Designing a nanobody against a Rickettsia AsnC/Lrp protein

The target is the transcription regulator AsnC/Lrp ligand binding domain-containing protein from Rickettsia, possibly just one domain of it: MKKKENEQIYKTAFQGLSYIVIRFKKIDFDIILPFIKKFINLDKSCVHIYTDSFLVNIAIMIPELREKVIPFLKKTKSPYLKEIQALNH

The starting nanobody, numbered sequentially along its chain: QVQLVESGGGSVQAGGSLRLSCVASGDTFSIRLLGWFRQAPGKEREGVAALITSDGSTYYADSVKGRFTVSLDNAKNTVYLQMNSLKPEDTALYYCAAIALSSDPDNPFLPELYWGQGTQVTVSA

Co-folded model of the target and the binder:
């Protein structure tokens, strides 16, 4: 019930953050890091998927943050981890 | 949805060259990463080369740097892997992969991973 309403709020927030990453190719990682840590373990359903998707978008679009994001992609057990690691050379 | 079809595999002697092609079709403007991966028998699949479509930047595994070149022809929606100075250890099944962003209005920007069927490269001593 209320979990599903919170899930939609988190989905919308991470979609907005992904848009900023894709559009502007820039984000302050130190500001977003506490939110990543909070949500990476919060829920196994849509929140986990959107957290992982946001991290993947950072890794693709912002090369200087790629190394910082990879440990979190390992934590999410991202299905894109090997493809992202191919960019790390 | 994206479909990937590889071609150009074959058998060559060490020191030879091959050029792999991967034709992308479907929602190709959504593709953000195009890559080449390979898997030799009994080994894990490994990244070989990758290209980011937004800025054209390229990345290579250390084992292929200076020998392999990845490139993209946007007009043909085709990514190439030029493989020069081939070695027997390059023998593997080579896969094209793409990460595209979902255009679903309910789930925008979700990554979607697509794979081709693979093309065999065999390098004899």
């Amino acid at each position: 019930m209320k979990k599903k309403e919170n899930e939609q709020i988190y989905k919308t927030a991470f979609q907005g953050l992904s848009y900023i990453v894709i559009r502007f190719k820039k984000i302050d990682f130190d500001i977003i890091l506490p939110f990543i840590k909070k949500f990476i373990n919060l829920d196994k359903s849509c929140v986990h998927i959107y957290t992982d998707s946001f991290l993947v978008n950072i890794a693709i679009m912002i090369p200087e943050l790629r190394e910082k994001v990879i440990p979190f992609l390992k934590k999410t057990k991202s299905p894109y981890l090997k493809e992202i690691q191919a960019l790390n050379h | 949805q994206v479909q990937l079809v590889e071609s150009g595999g074959g058998s060559v002697q060490a020191g030879g060259s091959l050029r792999l092609s991967c034709v992308a079709s479907g929602d190709t403007f959504s593709i953000r990463l195009l890559g080449w991966f390979r898997q030799a028998p009994g080994k894990e699949r490994e990244g070989v080369a990758a290209l980011i479509t937004s800025d054209g930047s390229t990345y290579y595994a250390d084992s292929v740097k200076g020998r392999f070149t990845v490139s993209l022809d946007n007009a043909k929606n085709t990514v190439y892997l030029q493989m020069n100075s081939l070695k027997p250890e390059d023998t593997a099944l080579y896969y094209c992969a793409a990460i595209a962003l979902s255009s679903d209005p309910d789930n925008p920007f979700l990554p979607e991973l697509y794979w081709g069927q693979g093309t065999q490269v065999t390098v004899s001593a």

Every structure and outcome here comes from prediction, and none has been measured.

What happens with I99L, where the binder's CDR3 isoleucine rests against target I60, Y80 and E83? The mutant ranks far worse, and no reliable complex is predicted. Leucine is the same size but branches farther from the backbone, so shape probably matters here. The starting sequence remains the working design.

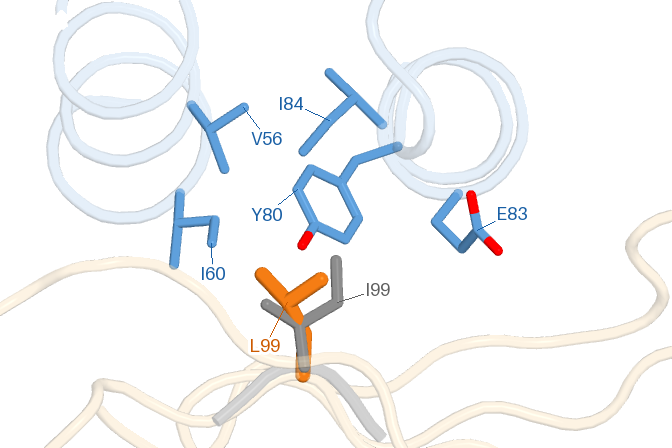
I99L near target V56, I60, Y80, E83 and I84, with the old side chain gray, the new one orange and target residues blue. Here and below, any dashes link polar atoms that lie close in one sampled model; only those that persist from model to model count as bonds in the text.

Binder I52 in CDR2 touches target L87, and L113 in CDR3 meets target Y80 and E83. How do I52F and L113Y fare together? They rank far worse, leaving the nanobody's placement uncertain. Either ring may be too bulky.

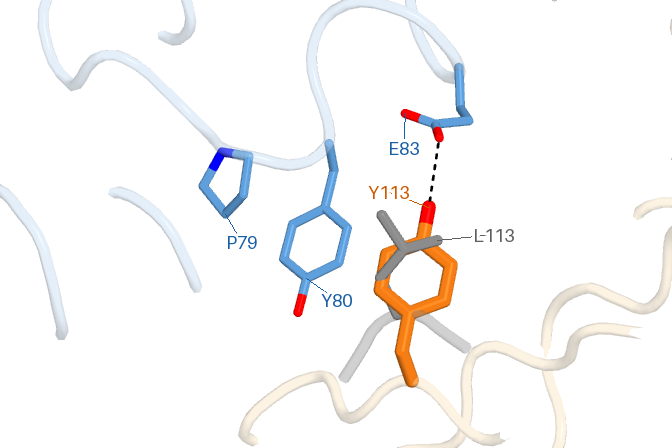
L113Y beside target P79, Y80 and E83.

In CDR3, D106 makes backbone hydrogen bonds with target K11 and Q15, and P108 leans on that same Q15. What about D106S with P108Y? The pair ranks better and joins the working design. S106 keeps the bond to K11, while Y108 and now binder F109 touch Q15. Removing a charge or a rigid proline may let the loop settle, but neither mutation can be credited alone.

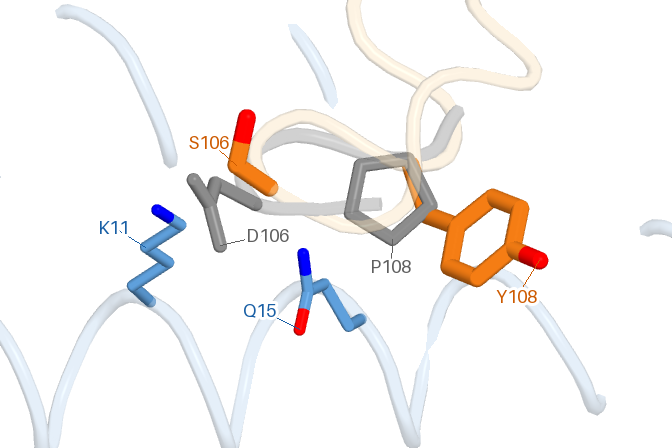
D106S and P108Y with target K11 and Q15.

Binder I99 now contacts target I60 and Y80. What does I99E do? It ranks far worse, with no dependable pose. A carboxylate is probably costly to bury among these side chains, especially near the target's acidic E83.

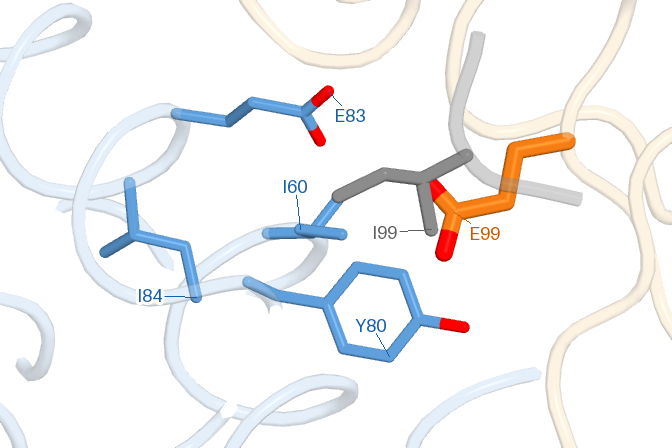
I99E among target I60, Y80, E83 and I84.

What if CDR2 takes A50K and I52V, where alanine grazes target A86 and L87 and isoleucine lies against L87? This mutant ranks far worse. K50 presses on target E83, A86 and L87, but V52 only brushes target I60, and binder F37, I99 and F109 each lose a contact. The long lysine may disturb the fit, or valine may leave a gap.

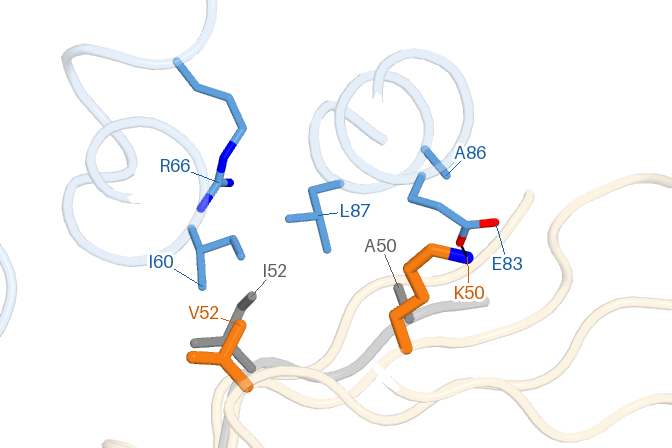
A50K and I52V near target I60, R66, E83, A86 and L87.

How does I99P suit the isoleucine's place against target I60 and Y80? Proline ranks far worse and yields no trustworthy complex. It probably fills the space poorly, and it also constrains the backbone.

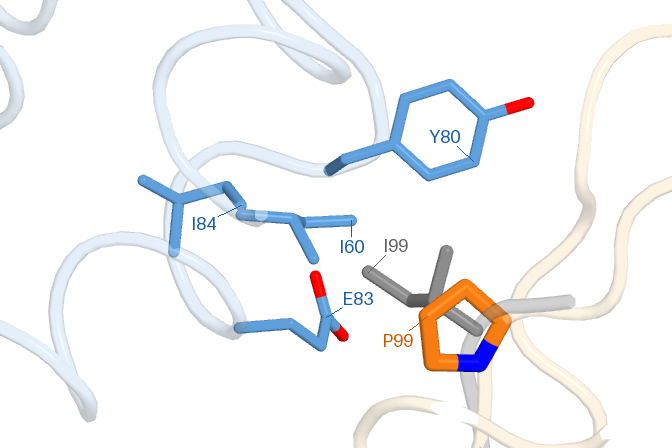
I99P laid onto the working design's pose, near target I60, Y80, E83 and I84.

R32 in CDR1 skims target I60 and M61. Binder F109 nestles against target Q15, S18, Y19 and I22, with a backbone hydrogen bond to N57. What follows from R32W with F109Y? The result ranks far worse, and its pose is unresolved. Both side chains grow, so crowding at either site is plausible.

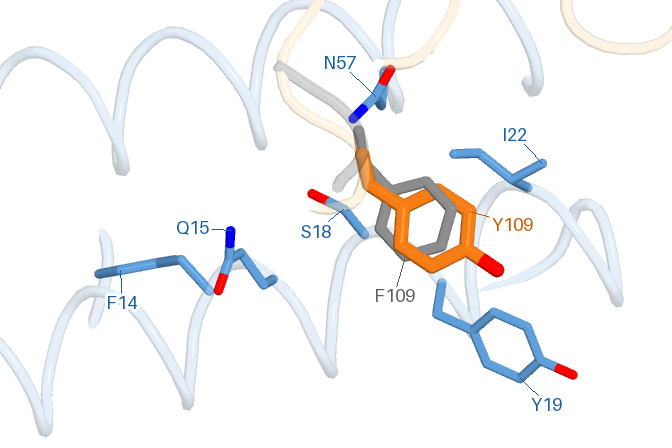
F109Y among target F14, Q15, S18, Y19, I22 and N57.

And L101M, at the CDR3 leucine touching target I22 and N57? It ranks far worse. Methionine keeps N57 but loses I22, suggesting that branched leucine covers this hydrophobic spot better than a flexible, unbranched chain.

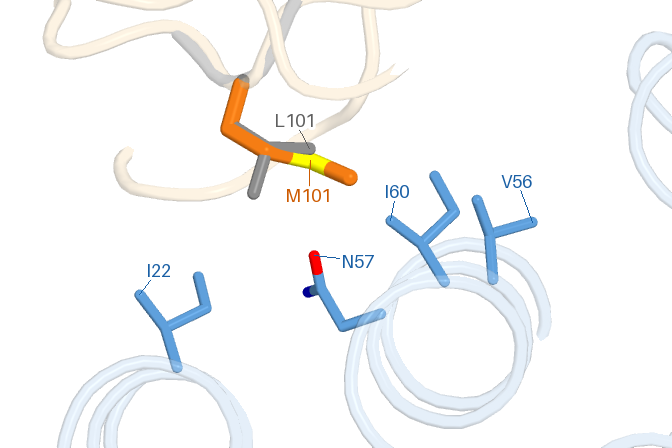
L101M with target I22, V56, N57 and I60.

Binder Y108 touches target Q15, while P111 sits against target S53, V56 and Y80 and makes a backbone hydrogen bond to Y80. Where do Y108F and P111A leave the design? It ranks far worse. F108 gains a backbone bond to Q15, and A111 keeps proline's partners and adds a backbone bond to S53. Binder R32, L33 and I52 reach target I60, though F109 leaves Q15. These contacts do not explain the drop.

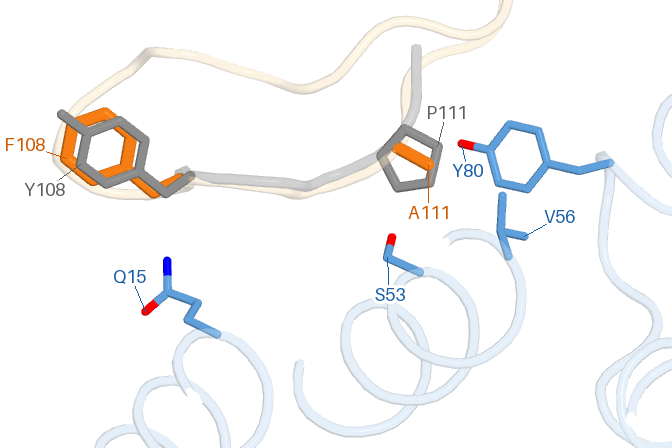
P111A and Y108F with target Q15, S53, V56 and Y80.

Binder I52 and Y59 both rest on target L87, and Y59 hydrogen bonds to target R66. What comes of I52L with Y59H? The mutant ranks worse. Both new residues still touch L87, but histidine bonds to its backbone instead of to R66. Losing that arginine link may be the cost, although leucine could contribute.

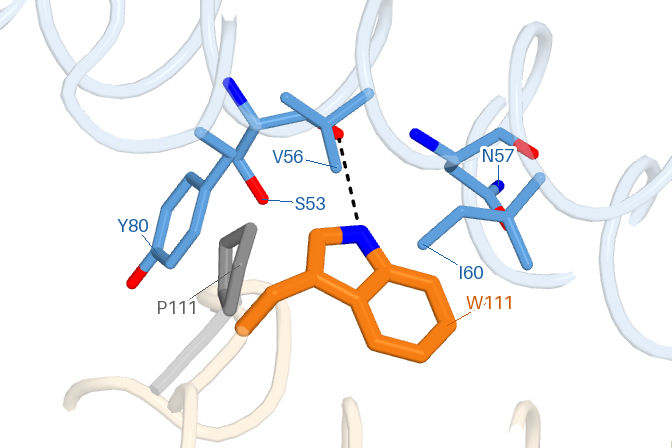
P111W among target S53, V56, N57, I60 and Y80.

That last figure belongs to a trial I skipped, which comes before I52L with Y59H: with binder P105 just grazing target Q15, and P111 against target S53, V56 and Y80, how do P105S and P111W fare? They rank far worse, without a reliable complex. Tryptophan may overfill the site, though serine could also loosen the loop.

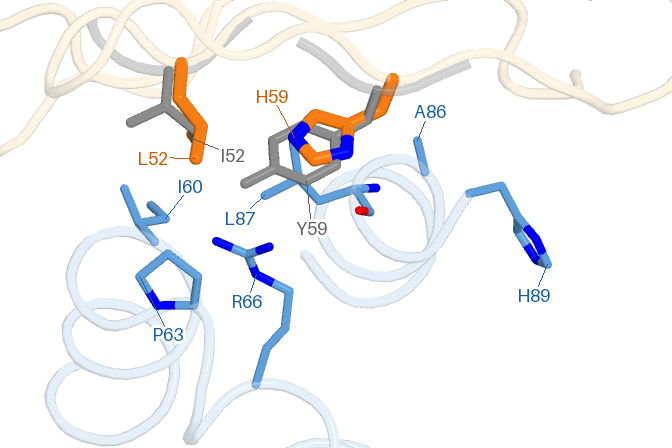
Y59H and I52L near target I60, P63, R66, A86, L87 and H89.

What does F109G do, removing the binder ring that meets target Q15, S18, Y19 and I22? It ranks better and is carried forward. Glycine retains the backbone bond to target N57. Binder Y108 now reaches target Y19, S106 bonds to target Q15, and L101 touches target M61. The extra room and flexibility probably let the neighbouring tyrosine take over part of the vacated surface.

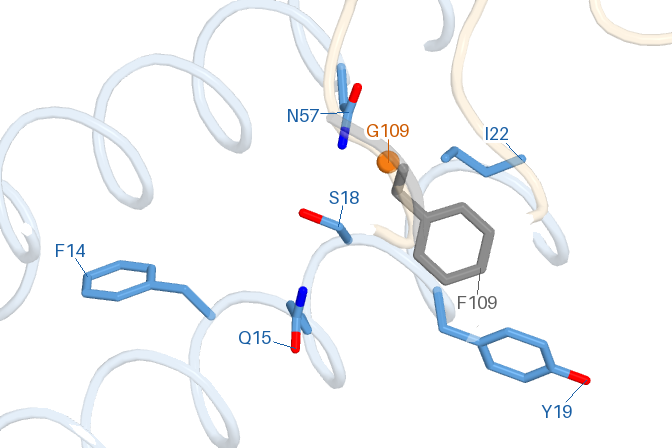
F109G among target F14, Q15, S18, Y19, I22 and N57.

L33 in CDR1 and I52 in CDR2 both contact target L87. How about L33K with I52W? Together they rank far worse. K33 bonds to the backbone of target E83 and A86, and W52 meets target I60 and R66. However, binder E44 loses its salt bridge to target K82, Y59 its bond to R66, and F37 its contact with E83. The new interactions seem to displace more useful ones.

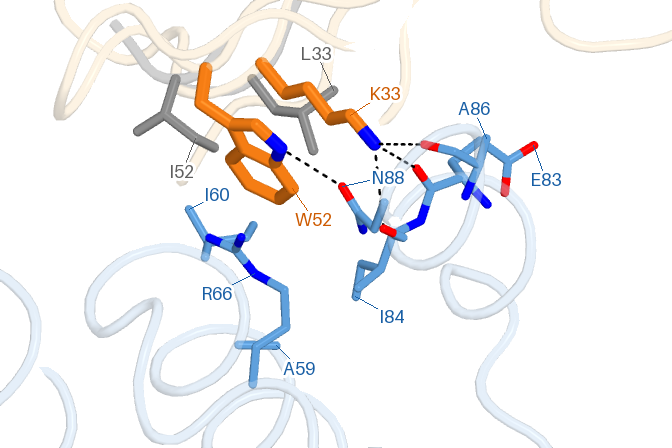
I52W and L33K near target I60, R66, E83 and A86.

With binder L33 on target L87, and P111 on target S53, V56 and Y80, what do L33F and P111V bring? This mutant ranks better and becomes the working design. F33 spans target E83 and L87, while V111 keeps proline's contacts and adds a backbone bond to S53. Binder R32 and I52 gain target I60, though contacts with target M61 are lost. Fuller packing at either site may help. The earlier alanine mutant also had the S53 bond, so that bond is no guarantee of improvement.

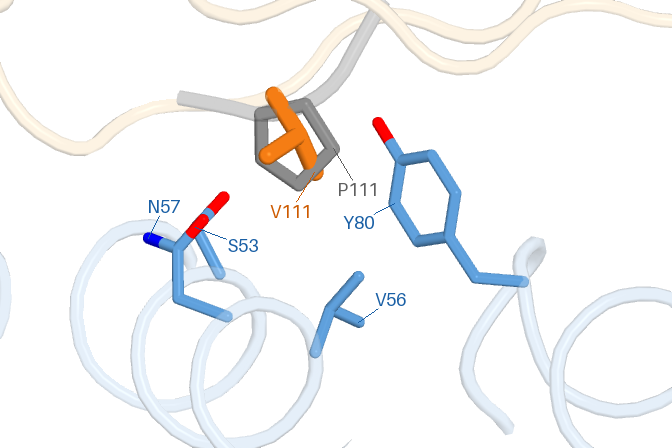
P111V with target S53, V56, N57 and Y80.

Binder F33 covers target E83 and L87, and Y108 now lies on target Y19 and I22 with a backbone bond to Q15. What about F33I with Y108F? The pair ranks far worse. F108 keeps those contacts, but I33 trades E83 for target I60, which binder I99 loses. The missing ring at 33 may matter, and so may the hydroxyl at 108, since both mutants with Y108F fall sharply.

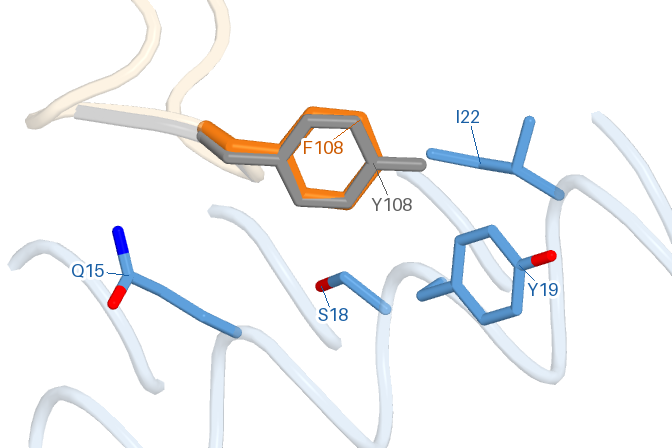
Y108F beside target Q15, S18, Y19 and I22.

How does the binder take I52T, where isoleucine touches target I60 and L87? It ranks about the same, and isoleucine stays. Threonine holds L87 and gives up I60, suggesting that the latter contact contributes little.

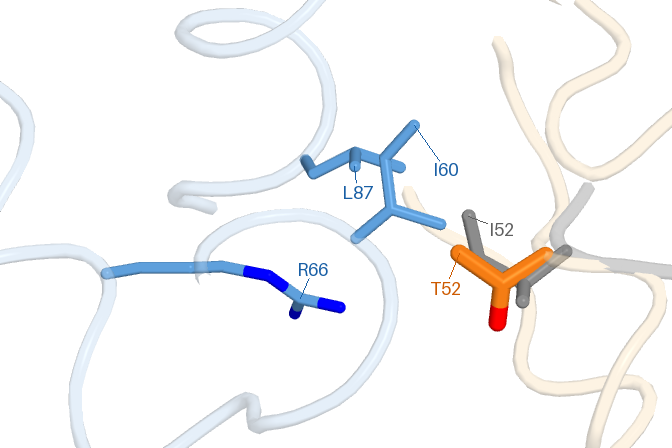
I52T near target I60, R66 and L87.

And N107L, at the CDR3 asparagine that hydrogen bonds to target Y50? The ranking hardly moves, so asparagine is kept. Leucine only brushes target Q15 and Y50, which suggests that the bond is dispensable.

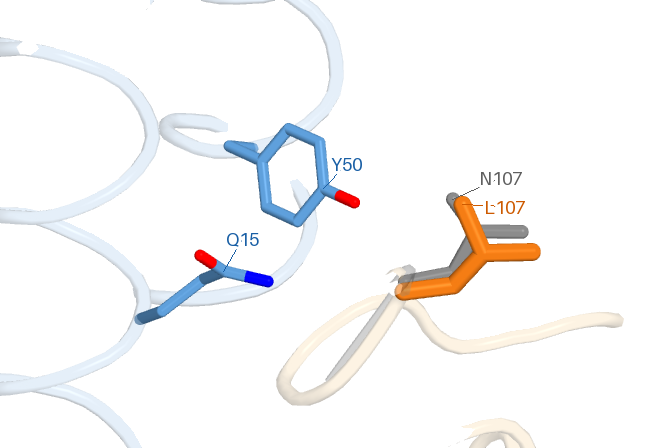
N107L with target Q15 and Y50.

The best design carries L33F, D106S, P108Y, F109G and P111V, ranks far better than the start, and has a confidently predicted interface: QVQLVESGGGSVQAGGSLRLSCVASGDTFSIRFLGWFRQAPGKEREGVAALITSDGSTYYADSVKGRFTVSLDNAKNTVYLQMNSLKPEDTALYYCAAIALSSDPSNYGLVELYWGQGTQVTVSA

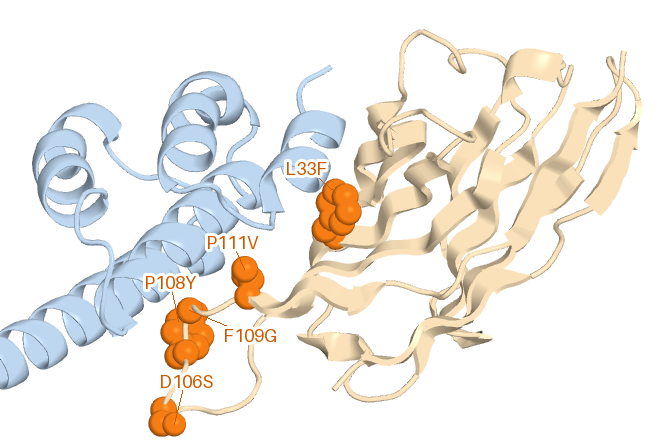
The final complex, with the target pale blue, the binder pale orange and side chains that differ from the start as orange spheres.

What, then, does this target want? The predictions favor a CDR3 with closely fitted, branched hydrophobic side chains: I99 against target I60, Y80 and E83, L101 against target I22, and V111 against target S53, V56 and Y80. They favor glycine at binder 109 beside a tyrosine at 108 that covers target Y19 and I22, with backbone hydrogen bonds along the loop. Elsewhere, the favored design sets aromatic F33, F37 and Y59 along the target's E83 to L87 stretch, and keeps binder E44 paired with target K82 and Y59 with target R66.

Binder 52 tolerates threonine and 107 tolerates leucine. The predictions argue most directly against replacing I99 or L101. They also disfavor large rings at binder 52, 111 and 113, lysine at 33 or 50, and phenylalanine at 108, although each of these appears only alongside another mutation.